The surface this antibody Fv covers on its target, an anti-sigma factor antagonist from Bacteroidota, is mostly helical. Leucines and isoleucines form a nonpolar patch, bordered by lysines and by a polar stretch where a loop runs into a helix.

Target sequence: MDYSSKIDSGALILSLQGNLIGEEVGVALLKEADQAIGEGIKYCIIDINEVKYINSSGIGVLITILTKFRNQSGEVCIVNPSEHVKKLLIITKLNAIFNIESTVAEAILKLKS

Starting antibody: VH: QVQLVQSGAEVKKPGSSVKVSCKASGGTFGKYLIHWVRQAPGQGLEWMGGILPAVDMLDYNQRFKGRVTITADESTSTAYMELSSLRSEDTAVYYCAREIDVEFLNLVLAYWGQGTLVTVSS VL: DIVMTQTPLSLSVTPGQPASISCRSSQSLLHILGIYLLHWYLQKPGQSPQLLIYFNSKRFSGVPDRFSGSGSGTDFTLKISRVEAEDVGVYYCMQSYQVPITFGQGTKLEIK

Structure prediction before any mutation:
């Protein structure tokens, strides 16, 4: 799995692609979150438009990122899940603990309200 | 009631494969993780991996990756674990277990099969 | 991997007396919503493991109220207020905080 990161509109934006299943990729994403938090960023948007597959290790990474930002009185929003990933989030009931939006723009509005 | 019934004991030679089945009843198959755990004689418990059948979500313990294959058949409410390239240290009781029915994915092993003894000997 | 360390590894208890088993994790098991992803199992002789306590303190269906769990962070305790003959077996703690799921080494409980 590959990713990119940027700061935009006061939020860390993590754009993921491929399969969210690996421990090593998870370490890199957690480092990105820690660095942004260290710079005072309180909001994270995780764009999963290009994520084709996710497993329990990958879900664990997302939950850990959520925990890190909520511990700083911040928040995380997931955007652009595929239909397969939407079904997975519903079946695992993770749609109840994550903010999920269709686009990055909507996520920024949600997080700043 | 949730029940998990496993296939019977097997004796295998080194280098062969074994496929253990786990038939679930008493609940919705496919919406709950089915896990595989083994226990060598006189030893503790070791998680091998799991599957969420409805979305084909798979998790493997890295130490078994490449030798273990976990599958499920929703039409028969049956999960399978296949372990290849067997060695004598793979002699163990193999359990399937289903996660607890709570509000979100948590990997808690609430319901256990009876276990399947796999003996690997030359 | 998260290492789970149980103490003691063996425990001999007079019937009717309390018992206490400790489990220590190599990192915090505190997860989202304030939930500890630490669970306790009993494996009676010749049987499959059975769930006793999940989320640190919640008793699974059918588990007697003499079993209780407590703790926080990395330190967790299973208590049996009054040990009965049916409680003999090996007790395991387990974390489901992250994959791979890992168990403690087990604590064998016997009646003396």
């Amino acid at each position: 799995m590959d990713y990119s990161s940027k700061i935009d509109s006061g939020a860390l934006i993590l754009s993921l692609q491929g399969n969210l299943i690996g421990e090593e990729v998870g370490v890199a994403l957690l480092k990105e979150a820690d660095q942004a938090i260290g710079e005072g960023i309180k909001y994270c948007i995780i764009d999963i438009n290009e994520v084709k597959y996710i497993n329990s290790s990958g879900i664990g990474v997302l939950i850990t990122i959520l925990t890190k930002f909520r511990n700083q009185s911040g928040e995380v929003c997931i955007v652009n899940p595929s239909e397969h990933v939407k079904k997975l989030l519903i079946i695992t009931k993770l749609n109840a603990i994550f903010n999920i939006e269709s686009t990055v723009a909507e996520a920024i509005l949600k997080l700043k309200s | 009631q949730v029940q998990l019934v496993q296939s019977g004991a097997e004796v295998k030679k080194p280098g062969s494969s074994v496929k253990v089945s786990c038939k679930a009843s008493g609940g919705t198959f496919g919406k709950y993780l089915i896990h595989w755990v083994r226990q060598a004689p006189g030893q503790g418990l070791e998680w091998m991996g799991g599957i969420l059948p409805a979305v084909d979500m798979l998790d493997y313990n890295q130490r078994f990756k490449g030798r273990v294959t976990i599958t499920a058949d929703e039409s028969t409410s049956t999960a399978y674990m296949e372990l290849s390239s067997l060695r004598s240290e793979d002699t163990a009781v193999y359990y399937c277990a289903r996660e607890i029915d709570v509000e979100f994915l948590n990997l808690v092993l609430a319901y256990w099969g009876q276990g399947t003894l796999v003996t690997v000997s030359s | 991997d998260i290492v789970m360390t149980q103490t003691p590894l063996s425990l001999s208890v007079t019937p009717g007396q309390p018992a206490s088993i400790s489990c220590r994790s190599s990192q915090s098991l505190l997860h989202i919503l304030g939930i500890y992803l630490l669970h306790w199992y009993l494996q009676k002789p010749g049987q499959s493991p059975q769930l006793l306590i999940y989320f640190n303190s919640k008793r699974f269906s059918g588990v007697p109220d003499r079993f209780s769990g407590s703790g926080s962070g990395t330190d967790f305790t299973l208590k049996i207020s009054r040990v009965e003959a049916e409680d003999v077996g090996v007790y395991y703690c387990m974390q489901s905080y992250q994959v791979p799921i890992t168990f403690g080494q087990g604590t064998k409980l016997e009646i003396k």

Antibody residues carry the prefix H: or L: for the heavy or light chain, target residues have no prefix, and numbering is sequential along each chain. All structures and outcomes here are computed rather than measured, so real binding may differ.

At the start, CDR-H2 forms hydrogen bonds with Y53, N55 and S56 and rests against K87, L88 and I91. CDR-H3 covers I59 and the stretch from T92 to L94, while CDR-L1 reaches L66 and I97. Each round makes one swap in the running best and compares the result with it.

Round 1 tries H:V55D in CDR-H2, which is disfavored by the calculation. The valine lies against K87 and L88, whereas the aspartate variant cannot be placed reliably on the target. An acid beside a lysine can look attractive, but lysine also has a long hydrocarbon stem, which together with L88 probably suits a nonpolar neighbor.

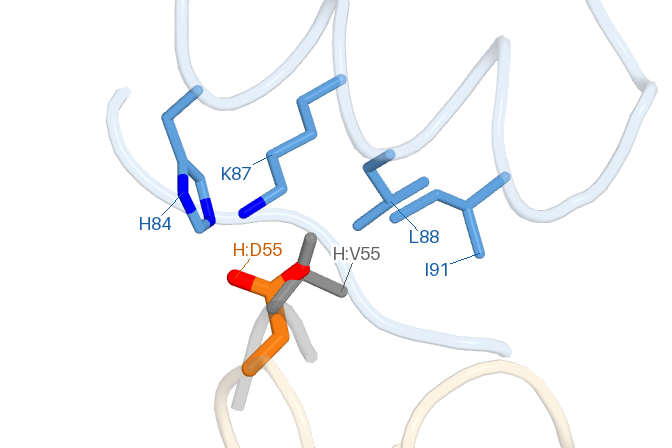
H:V55D near K87 and L88, with the old side chain in gray, the new one in orange and target residues in blue. The close-ups each come from a single predicted structure, whose polar contacts are dashed; the text goes by what most predictions agree on, which may be fewer bonds.

In round 2, H:L105G in CDR-H3 is predicted to impair binding. The leucine touches I59 and T92, and its backbone hydrogen-bonds to that of T92. With glycine, no dependable binding geometry emerges. Removing the side chain likely leaves nonpolar surface uncovered and makes the loop more flexible.

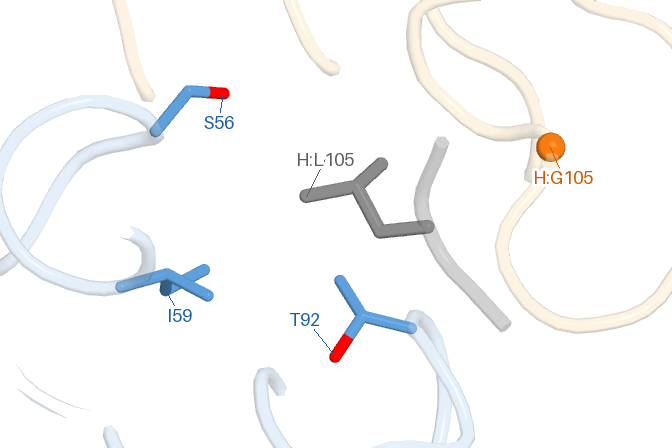
H:L105G beside S56, I59 and T92.

Round 3 makes L:I32E in CDR-L1, and predicted affinity decreases. Isoleucine rests on L66, while the glutamate variant has an uncertain position. A leucine offers a charged group nothing to replace the water it must shed, which may explain the result. The starting design is still the running best.

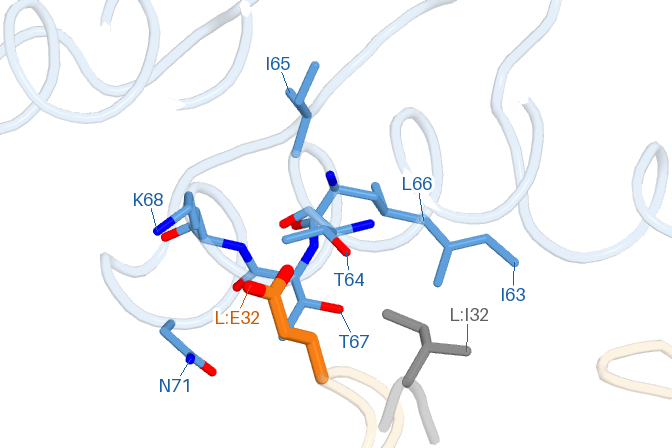
L:I32E with nearby I63, L66 and T67.

With H:E103R in CDR-H3, round 4's swap, predicted affinity increases. Glutamate only grazes K93, but arginine lies against it. Both arginine and lysine are positive, so contact between their long stems or a shift in the loop is a likelier cause than charge attraction.

Nearby, H:V102 gains contact with I91 and T92, the backbone hydrogen bond to T92 passes from H:L105 to H:F104, and H:L52 leaves I91. H:E103R is carried forward.

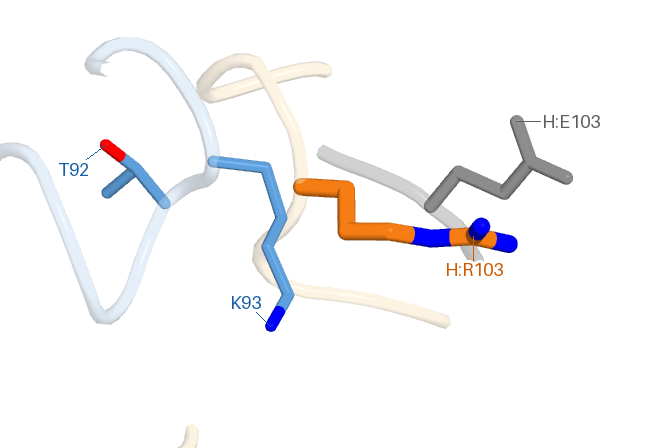
H:E103R next to T92 and K93.

Round 5 tests H:L105W, which is predicted to be harmless but no help. The leucine now touches S56, I59, T92 and L94, and tryptophan keeps all but L94. H:L52 regains I91 and L:V99 meets S56, while H:V102 loses I91 and T92 and H:R103 loses K93. The site appears to accept a larger hydrophobic group by trading contacts. Leucine stays.

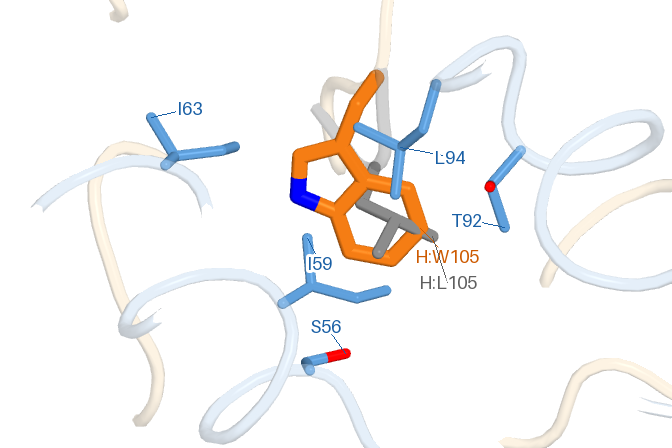
H:L105W among S56, I59, T92 and L94.

In round 6, H:D59A in CDR-H2 is strongly disfavored by the calculation. Aspartate hydrogen-bonds to N55 and to both the side chain and backbone of S56. Alanine's methyl group can make none of these bonds, and the variant finds no convincing fit. S56 lies at the start of a helix, where exposed backbone NH groups often welcome a carboxylate.

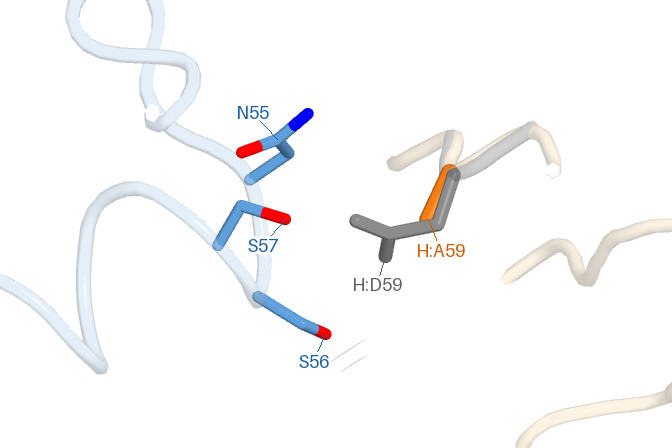
H:D59A facing N55, S56 and S57.

Round 7 introduces L:H31F in CDR-L1, a swap predicted to be very harmful. Histidine only brushes I63, yet with phenylalanine the modelled complex becomes unreliable. So slight a contact does not explain so large an effect.

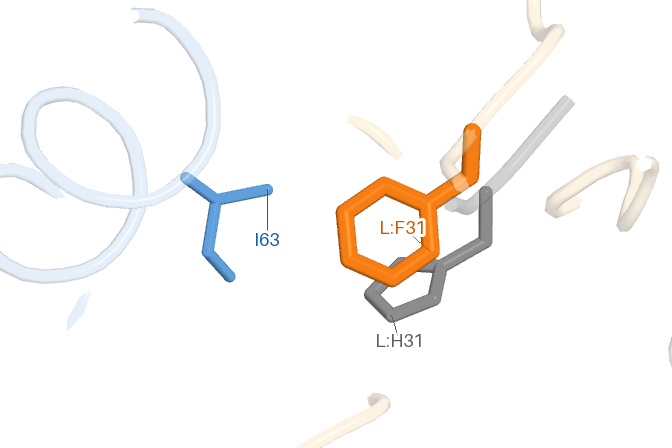
L:H31F alongside I63.

H:L107K in CDR-H3, tried in round 8, is predicted to improve binding. Leucine has no consistent target partner, whereas lysine hydrogen-bonds to S56. Its long, flexible side chain brings a donor to this polar stretch, apparently outweighing the loss of contacts between H:D59 and N55 and between L:V99 and S57. The swap joins H:E103R in the running best.

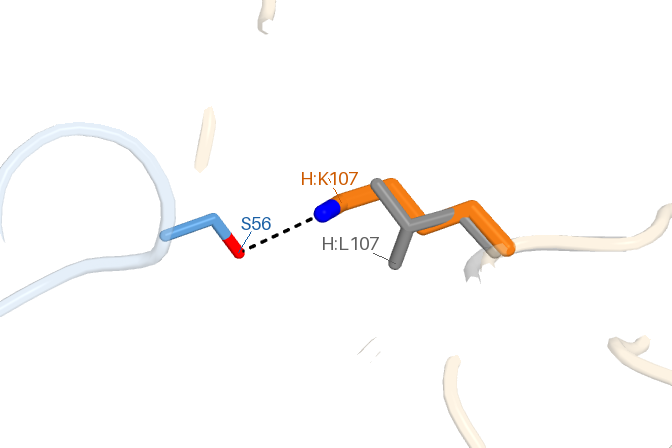
H:L107K and the target's S56.

Round 9 makes H:D59L, and predicted affinity decreases sharply. In the running best, aspartate still bonds to the side chain and backbone of S56; the leucine variant has no trustworthy placement. Leucine resembles aspartate in its branching but lacks the oxygens, suggesting that filling the space is not enough.

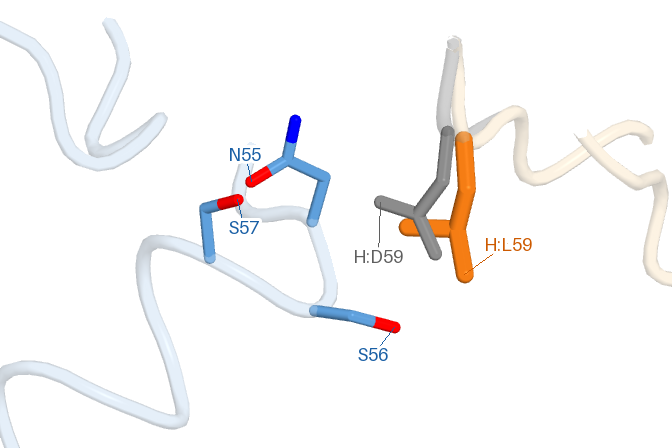
H:D59L near N55, S56 and S57.

In round 10, H:D59T is predicted to impair binding severely. Without the aspartate that bonds to S56, the antibody's position is again uncertain. Threonine can hydrogen-bond, but it is shorter and uncharged. Taken with alanine and leucine, it points to a need for the carboxylate's reach, its charge or both.

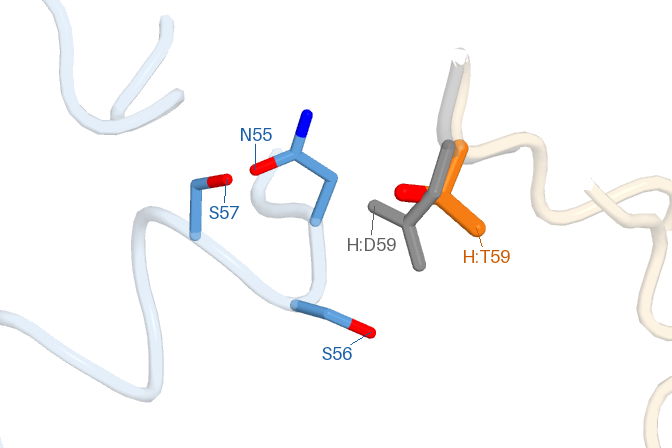
H:D59T beside the stretch from N55 to S57.

Round 11 tries H:L105H, which the calculation strongly disfavors. Histidine touches T92 and forms a backbone hydrogen bond with it, but gives up leucine's contacts with S56, I59 and L94. Among other shifts, H:R103 loses K93, while H:L52 reaches I91 and H:V55 reaches H84. A polar ring is probably a poor cover for I59 and L94.

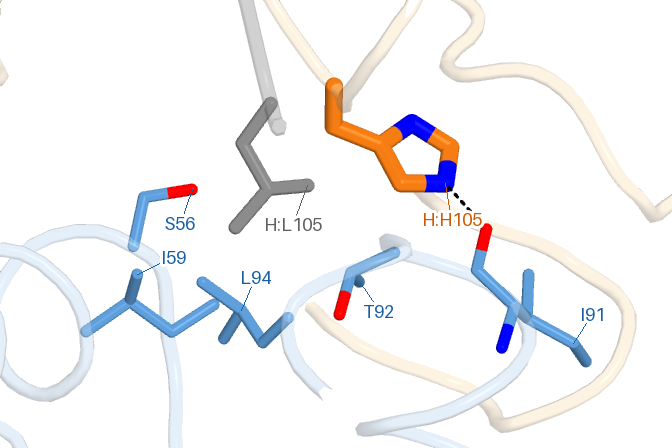
H:L105H with S56, I59, T92 and L94 around it.

In round 12, L:V99L in CDR-L3 leaves predicted affinity about the same. Valine and leucine alike only skim S56 and S57, so the extra carbon seems to find nothing useful to touch. The running best keeps valine.

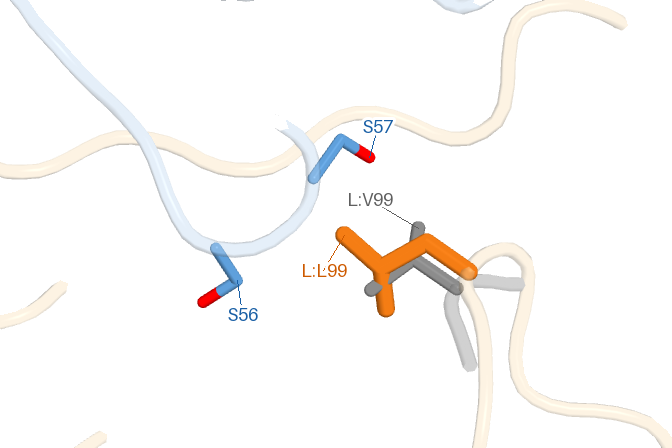
L:V99L near S56 and S57.

Round 13's swap, H:L105D, is predicted to be highly harmful. Like histidine, aspartate holds only T92, with a backbone hydrogen bond, and loses S56, I59 and L94. H:V102 also leaves I91 and T92, and gains that include a salt bridge from H:D101 to K93 do not compensate. Of the residues tried here, only leucine and tryptophan fare well, implying a need for hydrophobic bulk.

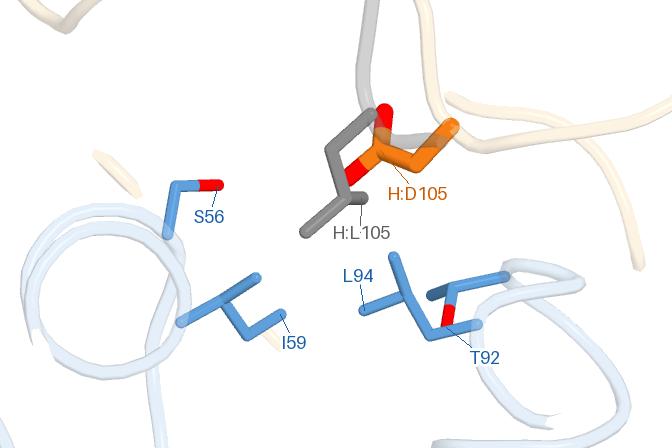
H:L105D shown with S56, I59, T92 and L94.

Round 14 brings L:I35K in CDR-L1, and it is favored by the calculation. Neither residue makes a lasting target contact, so any benefit appears indirect. H:L58 and H:D59 gain hydrogen bonds to N55, while H:V102 loses T92, H:F104 loses L94 and L:I32 loses T67. The contacts do not show how the swap produces these shifts. L:I35K is added to the running best.

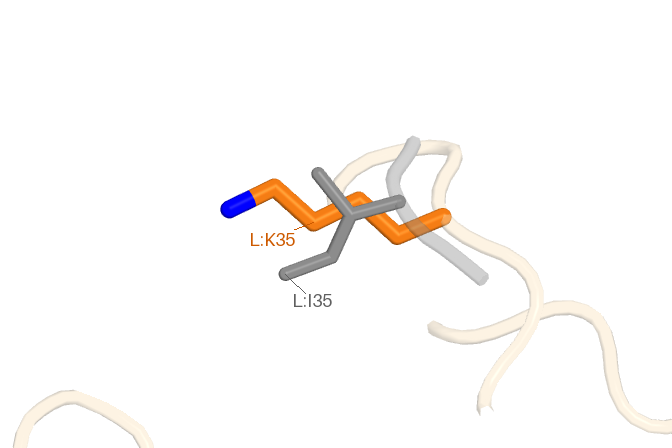
L:I35K, with no target residue close enough to be drawn.

With H:V55E in round 15, predicted affinity decreases steeply. Valine rests against K87, and the glutamate variant settles into no reliable arrangement. Its longer reach does not rescue the negative charge: both acids tried here fare worse than valine, consistent with a contact that is mainly nonpolar.

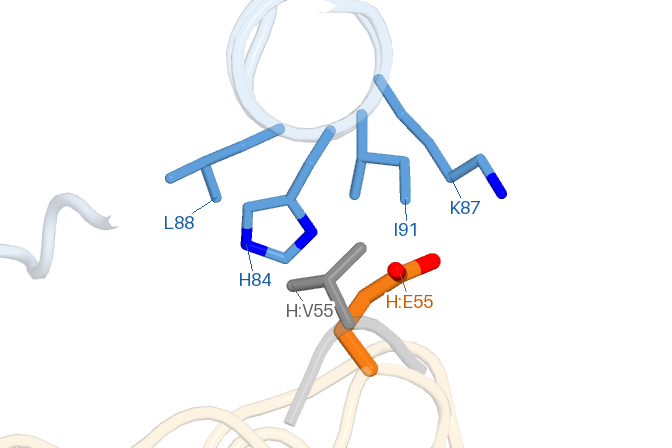
H:V55E near H84, K87, L88 and I91.

Round 16 tests H:M57I in CDR-H2, which is predicted to impair binding greatly. Methionine spans N55, S56 and L88, while the isoleucine variant cannot be positioned with confidence. Both residues are hydrophobic, so shape is the likely difference. Isoleucine branches next to the backbone and may not follow the path of the slender, flexible methionine.

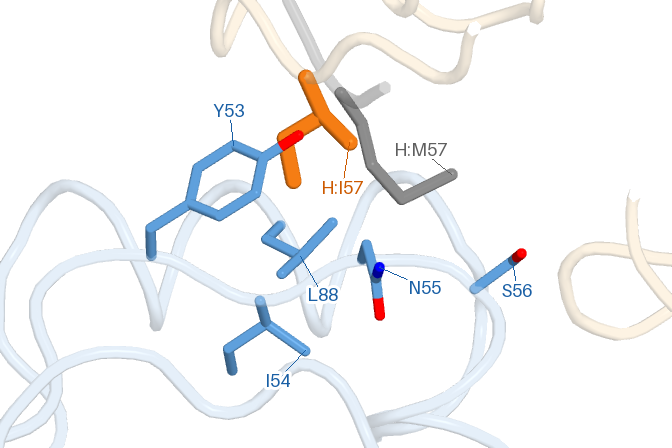
H:M57I among Y53, N55, S56 and L88.

In round 17, H:E99D in CDR-H3 is predicted to be neutral. Neither acid engages the target steadily, which may be why shortening the side chain matters little. H:V55 gains a backbone hydrogen bond to H84 and L:I32 regains T67, without a clear overall benefit. The swap is not kept.

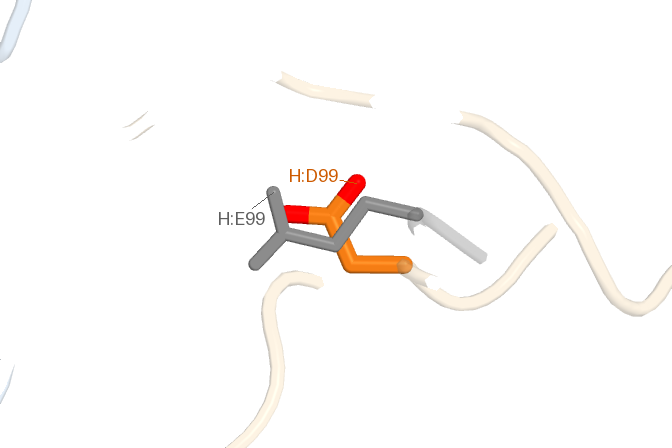
H:E99D, with no target residue within drawing range.

The best design overall combines H:E103R, H:L107K and L:I35K. The calculation favors it strongly over the start and models its interface with confidence.

Final antibody: VH: QVQLVQSGAEVKKPGSSVKVSCKASGGTFGKYLIHWVRQAPGQGLEWMGGILPAVDMLDYNQRFKGRVTITADESTSTAYMELSSLRSEDTAVYYCAREIDVRFLNKVLAYWGQGTLVTVSS VL: DIVMTQTPLSLSVTPGQPASISCRSSQSLLHILGKYLLHWYLQKPGQSPQLLIYFNSKRFSGVPDRFSGSGSGTDFTLKISRVEAEDVGVYYCMQSYQVPITFGQGTKLEIK

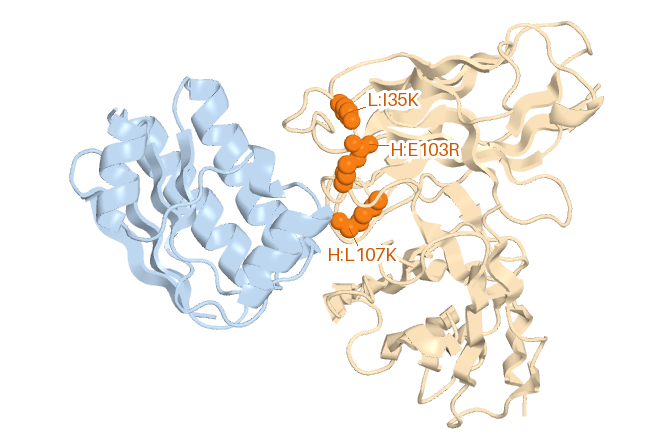
The whole final complex, with the target in pale blue, the antibody in pale orange and the side chains that differ from the start as orange spheres.

Against this target, the predictions favor hydrogen-bonding partners for the stretch from N55 to S57: aspartate at H:59, lysine at H:107 and the backbone of H:L58. Beside them, they prefer a flexible methionine at H:57 reaching to L88 and a nonpolar valine at H:55 against K87.

Over the hydrophobic patch, they favor a bulky nonpolar residue at H:105, with leucine and tryptophan about equal, and isoleucine at L:32 against I63, L66 and I97. H:F104 and L:L33 also cover I97, though neither is varied. Arginine is preferred to glutamate at H:103, next to K93. Histidine at L:31 and lysine at L:35 are favored for less clear reasons.

The swaps to avoid, by these predictions, are those that remove the H:59 carboxylate, put an acid at H:55 or L:32, make H:105 tiny or polar, or place isoleucine at H:57 or phenylalanine at L:31. A nearby target lysine is not reason enough to add an acid, since in the best modelled complex K87 and K93 serve mainly as surfaces to rest against.